# Shaping an antibody against an Hsp20 family protein

The starting design is an antibody Fv whose heavy-chain CDR-H3 loop lies along a strand of its target, an Hsp20/alpha crystallin family protein from Methanoculleus. All structures and outcomes here are computed, and none has been measured.

Target: MEPTVEIYTTDNDVTVAADLPGFEEHEIRLLFINGTLTIIAGESQVASIDLPPVDPDSMESRYRHGVLEVRFSRGRPIRID

Starting design: VH: EVQLVESGGGLVQPGGSLRLSCAASGFTLSKYNIHWVRQAPGKGLEWVAYINTGNGDTYYADSVKGRFTISADTSKNTAYLQMNSLRAEDTAVYYCAREVRAIAGPAPEFDYWGQGTLVTVSS VL: DIQMTQSPSSLSASVGDRVTITCRASQSVSKYLAWYQQKPGKAPKLLIYSTSILQSGVPSRFSGSRSGTDFTLTISSLQPEDFATYYCQQLSGNNTFTFGQGTKVEIK

The two are predicted to dock like this:
Amino acid sequence: MEPTVEIYTTDNDVTVAADLPGFEEHEIRLLFINGTLTIIAGESQVASIDLPPVDPDSMESRYRHGVLEVRFSRGRPIRID
Amino acid sequence: EVQLVESGGGLVQPGGSLRLSCAASGFTLSKYNIHWVRQAPGKGLEWVAYINTGNGDTYYADSVKGRFTISADTSKNTAYLQMNSLRAEDTAVYYCAREVRAIAGPAPEFDYWGQGTLVTVSS
Amino acid sequence: DIQMTQSPSSLSASVGDRVTITCRASQSVSKYLAWYQQKPGKAPKLLIYSTSILQSGVPSRFSGSRSGTDFTLTISSLQPEDFATYYCQQLSGNNTFTFGQGTKVEIK
């Protein structure tokens, strides 16, 4: 079954949900670099997602029943002169 | 916005001690692993140590173990490298670097680096 | 502990040349390898992460790949701003890290 990735945005949060059936939590690696979330499961990159503005320091994850959830707080707007 | 600024380098005699500082701004230090990497003049990069600032765990290269101590003061958003029993081969530019946000273990990807501070160990 | 042997240690090339740099791990290791570019008097800059993913702003002429314990950085058509020293880094086990020795790319 192919991984499915969805992005949910509220006023306060950005949440990324990924279906990763067949993977244990210790097989999942998350990297957040320059606004891009990279999800690796086992030995494969399953997603590389450019997120809307988020606070990188707020990154949290949870993995239950084969579903990965990564949550960020909305970032402050980028200042424009 | 994200900046790392090293300080505390200088000239020191063999057997001496020196403490380096890595002042962080634009991010919360306690959320990131912080590394020290050194580069002897005209030579390549050598990884030295890191601290998991969230839980306080520290790790060292064999070449410095027992002589160097990495620490962090999260209230000052600053990491430190205490260097004791210095030797000539410790002469290098010392960089601090921030490991990317990663979950499930440490990562070799360091996305922000300071400008470096020179340590010279010479008679 | 894992050792990273980087080759060549230096090379001379002309603008437009294809350049290949290799890091070999002494043992089978994770797929997580980073490539850095360093210009004289500057701190290193992360170029490629997770073996093959280009950092934002890195030109598409750069690519990274893996075959077993061999990791390769390729520059498909060398440009004047690419003359620099390149380093790989990987986890060496026991929460420690190892840089390759570096490859200096010079103007022919």

HC and LC mark the binder's heavy and light chains, each numbered sequentially. HC R101 and I103 form backbone hydrogen bonds with target F32 and L30, respectively. HC V100 rests on target I33, HC E109 forms a salt bridge with target R29, and CDR-H1 meets target D57. The light chain covers a neighbouring surface that includes target T38, I40 and Q45.

Each design modifies the incumbent, the best design so far.

## Design 1

What does HC A104P do in CDR-H3?

Prediction: A large gain in silico, and the change is carried forward. Alanine only grazes target I28, whereas proline packs against target R29 and may also stiffen the loop. Elsewhere, HC K31 and R101 gain salt bridges to target D55 and D57, respectively, while CDR-H1 loses hydrogen bonds to D57.

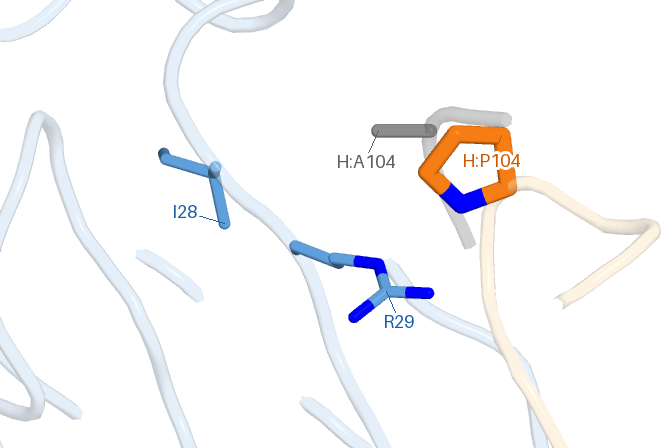
HC A104P near target I28 and R29, with the old side chain gray, the new one orange and target residues blue. Only one of the repeated predictions is pictured each time, with dashes for its possible hydrogen bonds; the text goes by what most predictions agree on, which may be fewer bonds.

## Design 2

How do HC P104Y, HC P108E and LC K31Q fare together?

Prediction: They rank far worse than the incumbent, with no reliable pose. HC P108 and LC K31 only brush the target, so losing HC P104 against target R29 is a plausible cause, though it is not isolated.

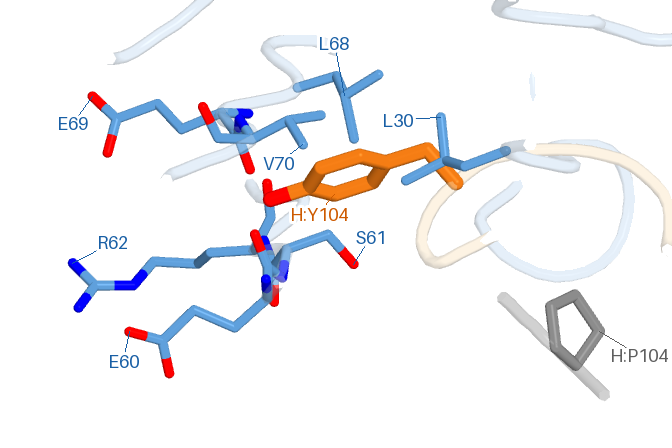
HC P104Y overlaid on the incumbent's pose, near target L30, E60 and S61.

## Design 3

What follows from shortening a side chain with HC I103V?

Prediction: The change is expected to weaken binding. Valine keeps the backbone bond to target L30 and the packing on L30 and M59, but no longer reaches E60. Salt bridges to target D55 and D57 also disappear. Isoleucine's extra carbon probably helps seat the loop.

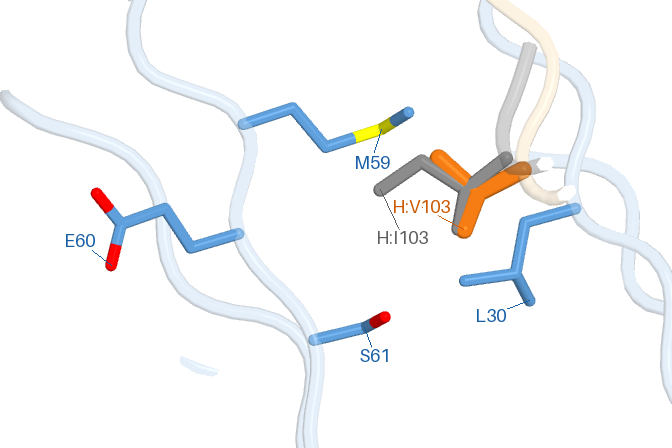
HC I103V beside target L30, M59 and E60.

## Design 4

What happens when HC E109Q removes a CDR-H3 charge?

Prediction: A large computed loss. The glutamate pairs with target R29, and the glutamine design cannot be placed with confidence. Since the side chains are similar in size, charge is probably what matters.

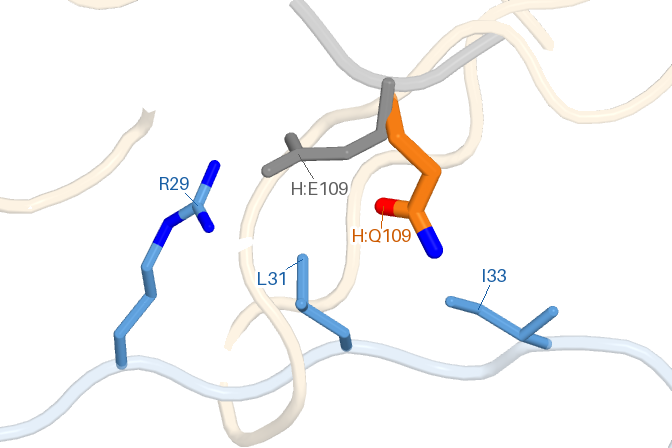
HC E109Q on the incumbent's pose, with target R29, L31 and I33.

## Design 5

How does the slightly bulkier HC V100I compare?

Prediction: It ranks about level, and the incumbent keeps valine. Isoleucine retains target I33 and adds L31, but HC Y112 loses its hydrogen bond to target N34. These effects may cancel.

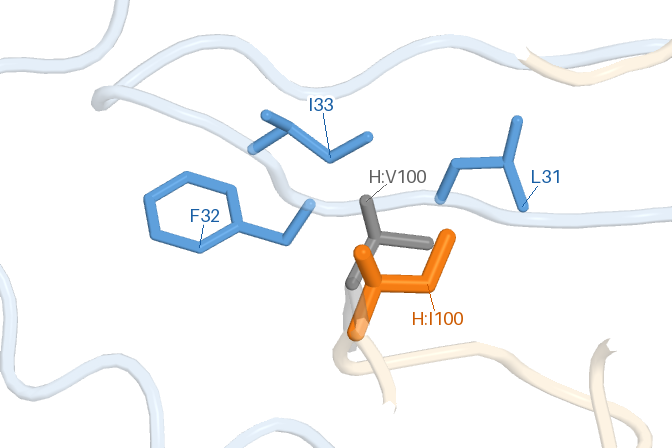
HC V100I beside target L31, F32 and I33.

## Design 6

What is the effect of HC R101M?

Prediction: It underperforms badly in silico, leaving the pose uncertain. Arginine hydrogen-bonds to the backbone of target P56 and D57 and forms a salt bridge with D57. Methionine is also long but lacks the charged, hydrogen-donating tip, which likely explains the loss.

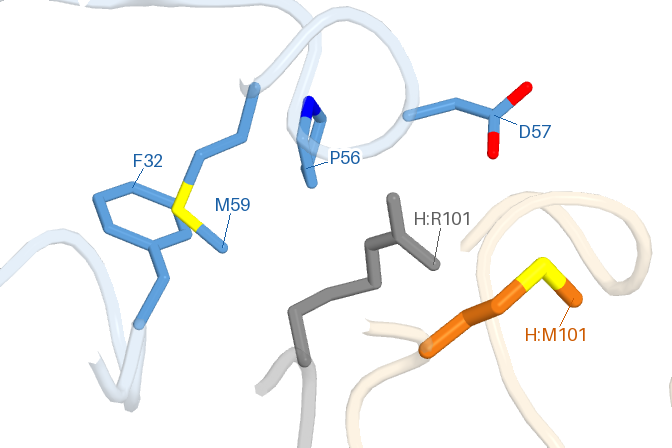
HC R101M superimposed on the incumbent's pose, near target F32, P56, D57 and M59.

## Design 7

What if HC V100Q introduces a polar side chain?

Prediction: The design ranks far worse and has no dependable pose. Valine and isoleucine both offer target I33 a nonpolar surface, which an amide probably matches poorly.

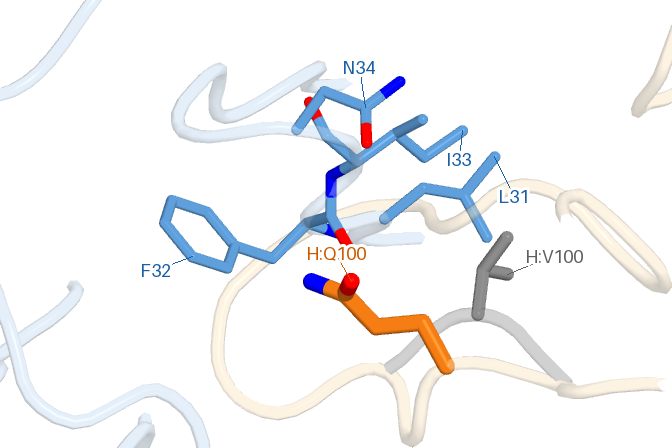
HC V100Q set on the incumbent's pose, near target L31, I33 and N34.

## Design 8

What does removing a hydroxyl with LC Y32F do?

Prediction: It is expected to impair binding. This CDR-L1 ring still lies against target R29 and adds contact with I40, so the contacts do not explain the loss.

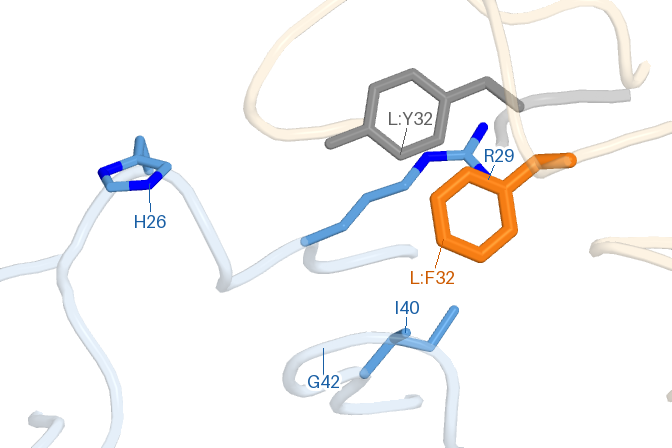
LC Y32F with target H26, R29, I40 and G42.

## Design 9

How does HC I103K fare?

Prediction: A steep loss in silico, without a trustworthy pose. Isoleucine sits against target L30, M59 and E60. Despite that nearby acid, the leucine and methionine probably make poor neighbours for a charge.

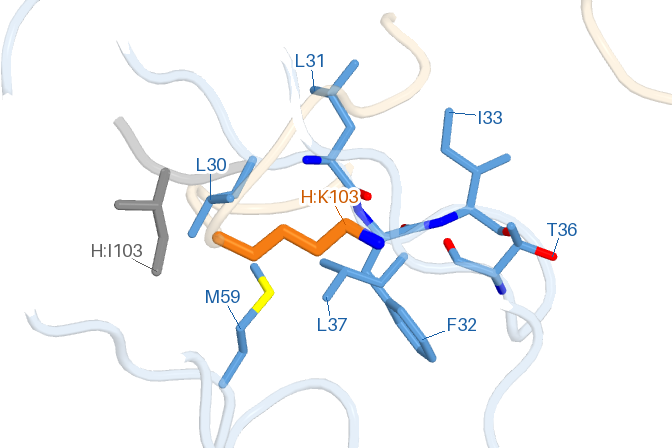
HC I103K overlaid on the incumbent's pose, near target L30, F32 and M59.

## Design 10

What comes of swapping acid for amide with HC D111N?

Prediction: It ranks far below the incumbent, and its placement is unresolved. The aspartate only skims target I33 and N34, so direct contacts offer little explanation. It may help hold CDR-H3 in shape.

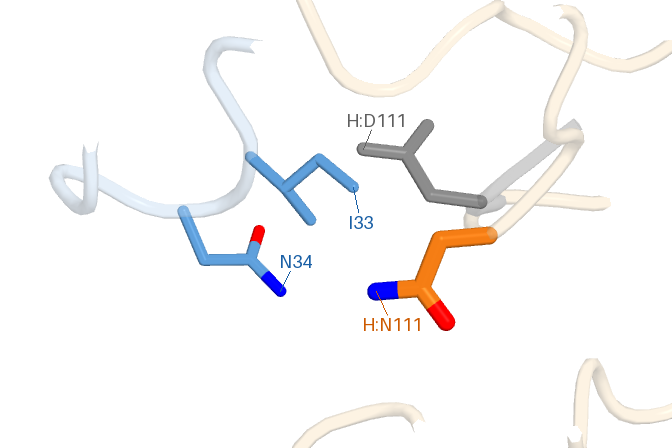
HC D111N on the incumbent's pose, beside target I33 and N34.

## Design 11

What do HC Y112R, LC Y32S and LC I53A do together?

Prediction: They are expected to weaken binding greatly, and no clear pose emerges. In the incumbent, HC Y112 hydrogen-bonds to target N34, LC Y32 covers target R29, and LC I53 meets target I40 and Q45. The smaller light-chain residues may sacrifice packing, but no single change can be blamed.

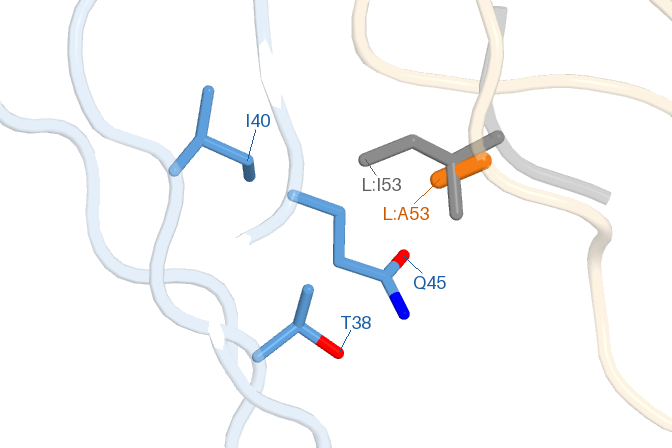
LC I53A with target T38, I40 and Q45.

## Design 12

How does an acid in CDR-H1, HC Y32D, compare?

Prediction: It underperforms by a wide margin in silico, with no settled pose. The change removes a ring that rests on target P56 and may add repulsion from nearby target D55 and D57.

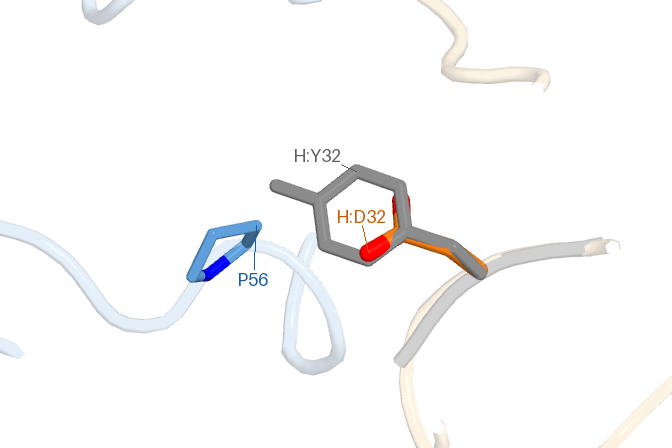
HC Y32D superimposed on the incumbent's pose, next to target P56.

## Design 13

What happens when LC S50W adds bulk to CDR-L2?

Prediction: A large computed loss, with the binder's position left in doubt. Serine hydrogen-bonds to target R29. Tryptophan removes that hydroxyl and probably crowds a site already surrounded by binder residues.

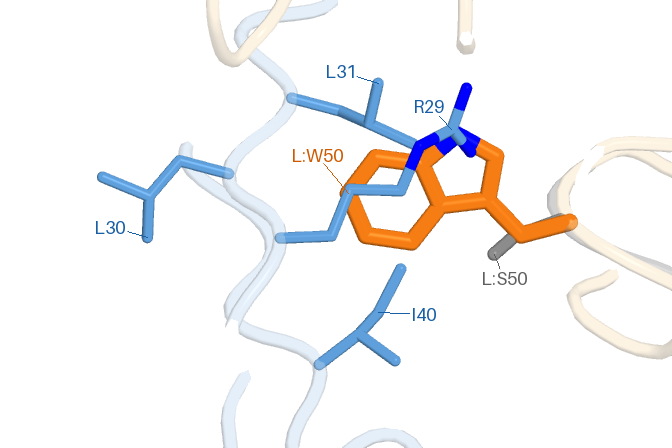
LC S50W on the incumbent's pose, near target R29, L31 and I40.

## Design 14

How do HC V100L, HC I103V and LC K31R rank in combination?

Prediction: Far worse, and without a reliable pose. HC I103V is already unfavorable alone. Leucine's different branching may fit target I33 less well, while LC K31 has only a glancing contact with target E43. Their separate contributions are unknown.

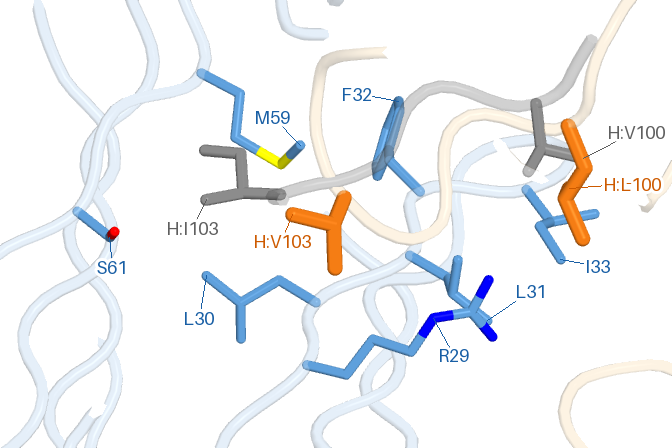
HC I103V and V100L overlaid on the incumbent's pose, near target L30, I33 and M59.

## Design 15

What does a branched side chain do in HC R101L?

Prediction: It is expected to impair binding severely, and the complex cannot be modelled with confidence. Like methionine, leucine cannot make side-chain hydrogen bonds around target P56, suggesting that nonpolar bulk is insufficient here.

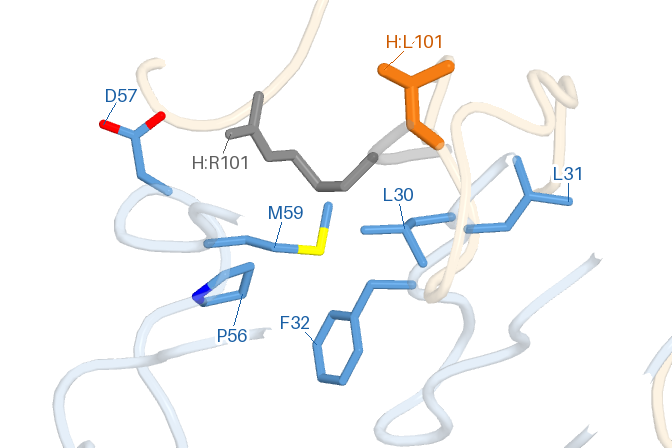
HC R101L set on the incumbent's pose, with target F32, P56, D57 and M59.

## Design 16

What results from HC V100F, HC A102T and LC I53V?

Prediction: A large loss in silico, with no convincing pose. The HC changes enlarge residues beside the target's L30 to I33 strand and could disturb backbone pairing. The LC change trims a contact with target I40 and Q45. Any of them could contribute.

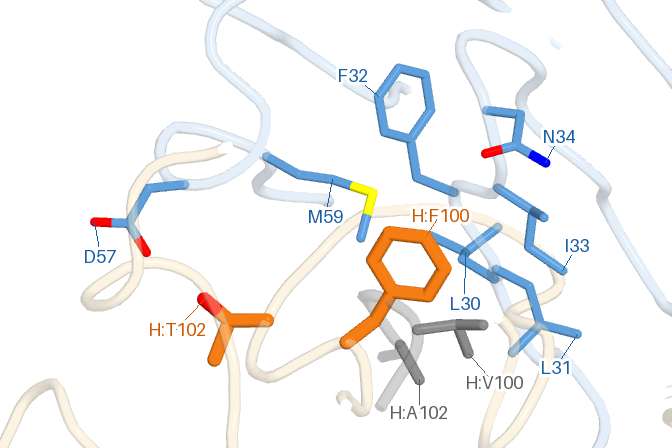
HC V100F and A102T on the incumbent's pose, along target L30, L31, F32 and I33.

## Design 17

How does LC Y32R fare?

Prediction: It ranks far worse, and its pose is uncertain. A positive side chain replaces the ring lying against target R29, so lost packing and charge repulsion are both plausible causes.

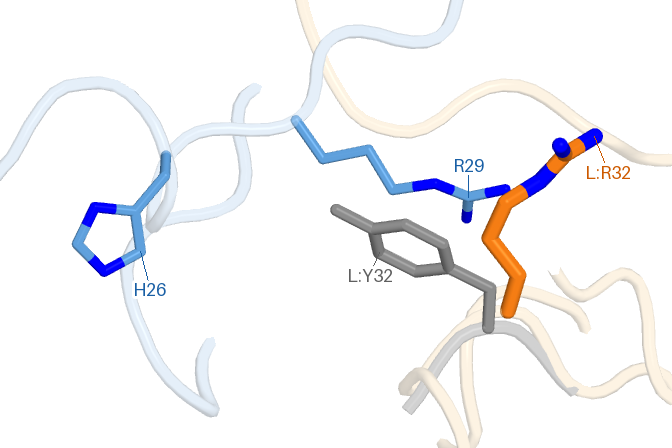
LC Y32R overlaid on the incumbent's pose, near target H26 and R29.

## Design 18

What do HC Y32R, LC Y49M and LC S52N do together?

Prediction: They outperform the incumbent in silico, and all are kept. HC R32 trades packing on target P56 for a salt bridge with D57. HC R101 gives up its bonds to D57 and hydrogen-bonds to the target M59 backbone. In the framework, LC M49 keeps target L31 and I33 but loses T38, while LC N52, like serine, only brushes target E43. The new salt bridge may help, but no design isolates it.

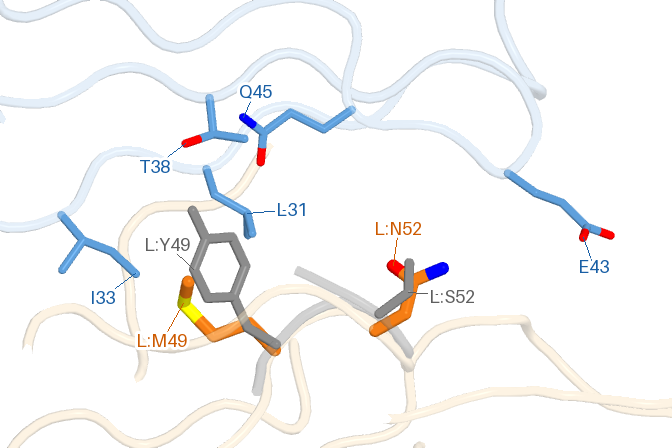
LC Y49M and S52N with target L31, I33, T38 and E43.

## What this target wants

Design 18 is the best overall and ranks far above the start. It carries HC A104P, HC Y32R, LC Y49M and LC S52N.

Final design: VH: EVQLVESGGGLVQPGGSLRLSCAASGFTLSKRNIHWVRQAPGKGLEWVAYINTGNGDTYYADSVKGRFTISADTSKNTAYLQMNSLRAEDTAVYYCAREVRAIPGPAPEFDYWGQGTLVTVSS VL: DIQMTQSPSSLSASVGDRVTITCRASQSVSKYLAWYQQKPGKAPKLLIMSTNILQSGVPSRFSGSRSGTDFTLTISSLQPEDFATYYCQQLSGNNTFTFGQGTKVEIK

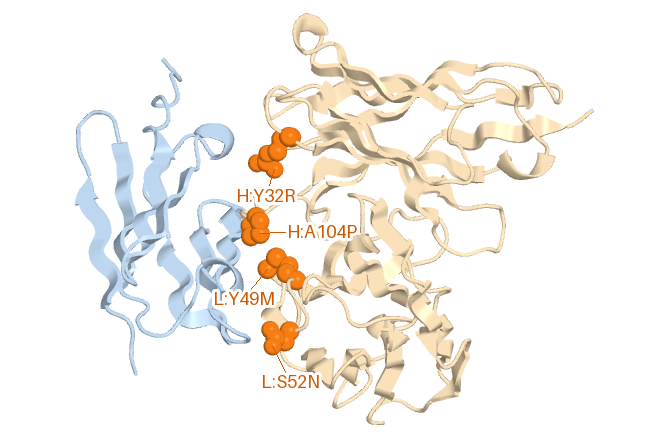
The final complex, with the target pale blue, the binder pale orange and side chains that differ from the start as orange spheres.

The predictions favor a CDR-H3 that pairs its backbone with target L30 and F32. They prefer valine or isoleucine at HC 100 against target I33, isoleucine at HC 103 against target L30 and M59, and arginine at HC 101 to reach the target backbone near P56.

Around target R29, they favor proline at HC 104, an acid at HC 109, tyrosine at LC 32 and a small serine at LC 50. Arginine at HC 32 facing target D57 and methionine at LC 49 are supported only as a set with LC N52.

The same predictions argue against neutralizing HC E109 or D111, making HC 101 nonpolar, placing polar or charged groups at HC 100 or 103, putting an acid at HC 32, or bringing extra bulk at LC 50 or positive charge at LC 32 toward target R29.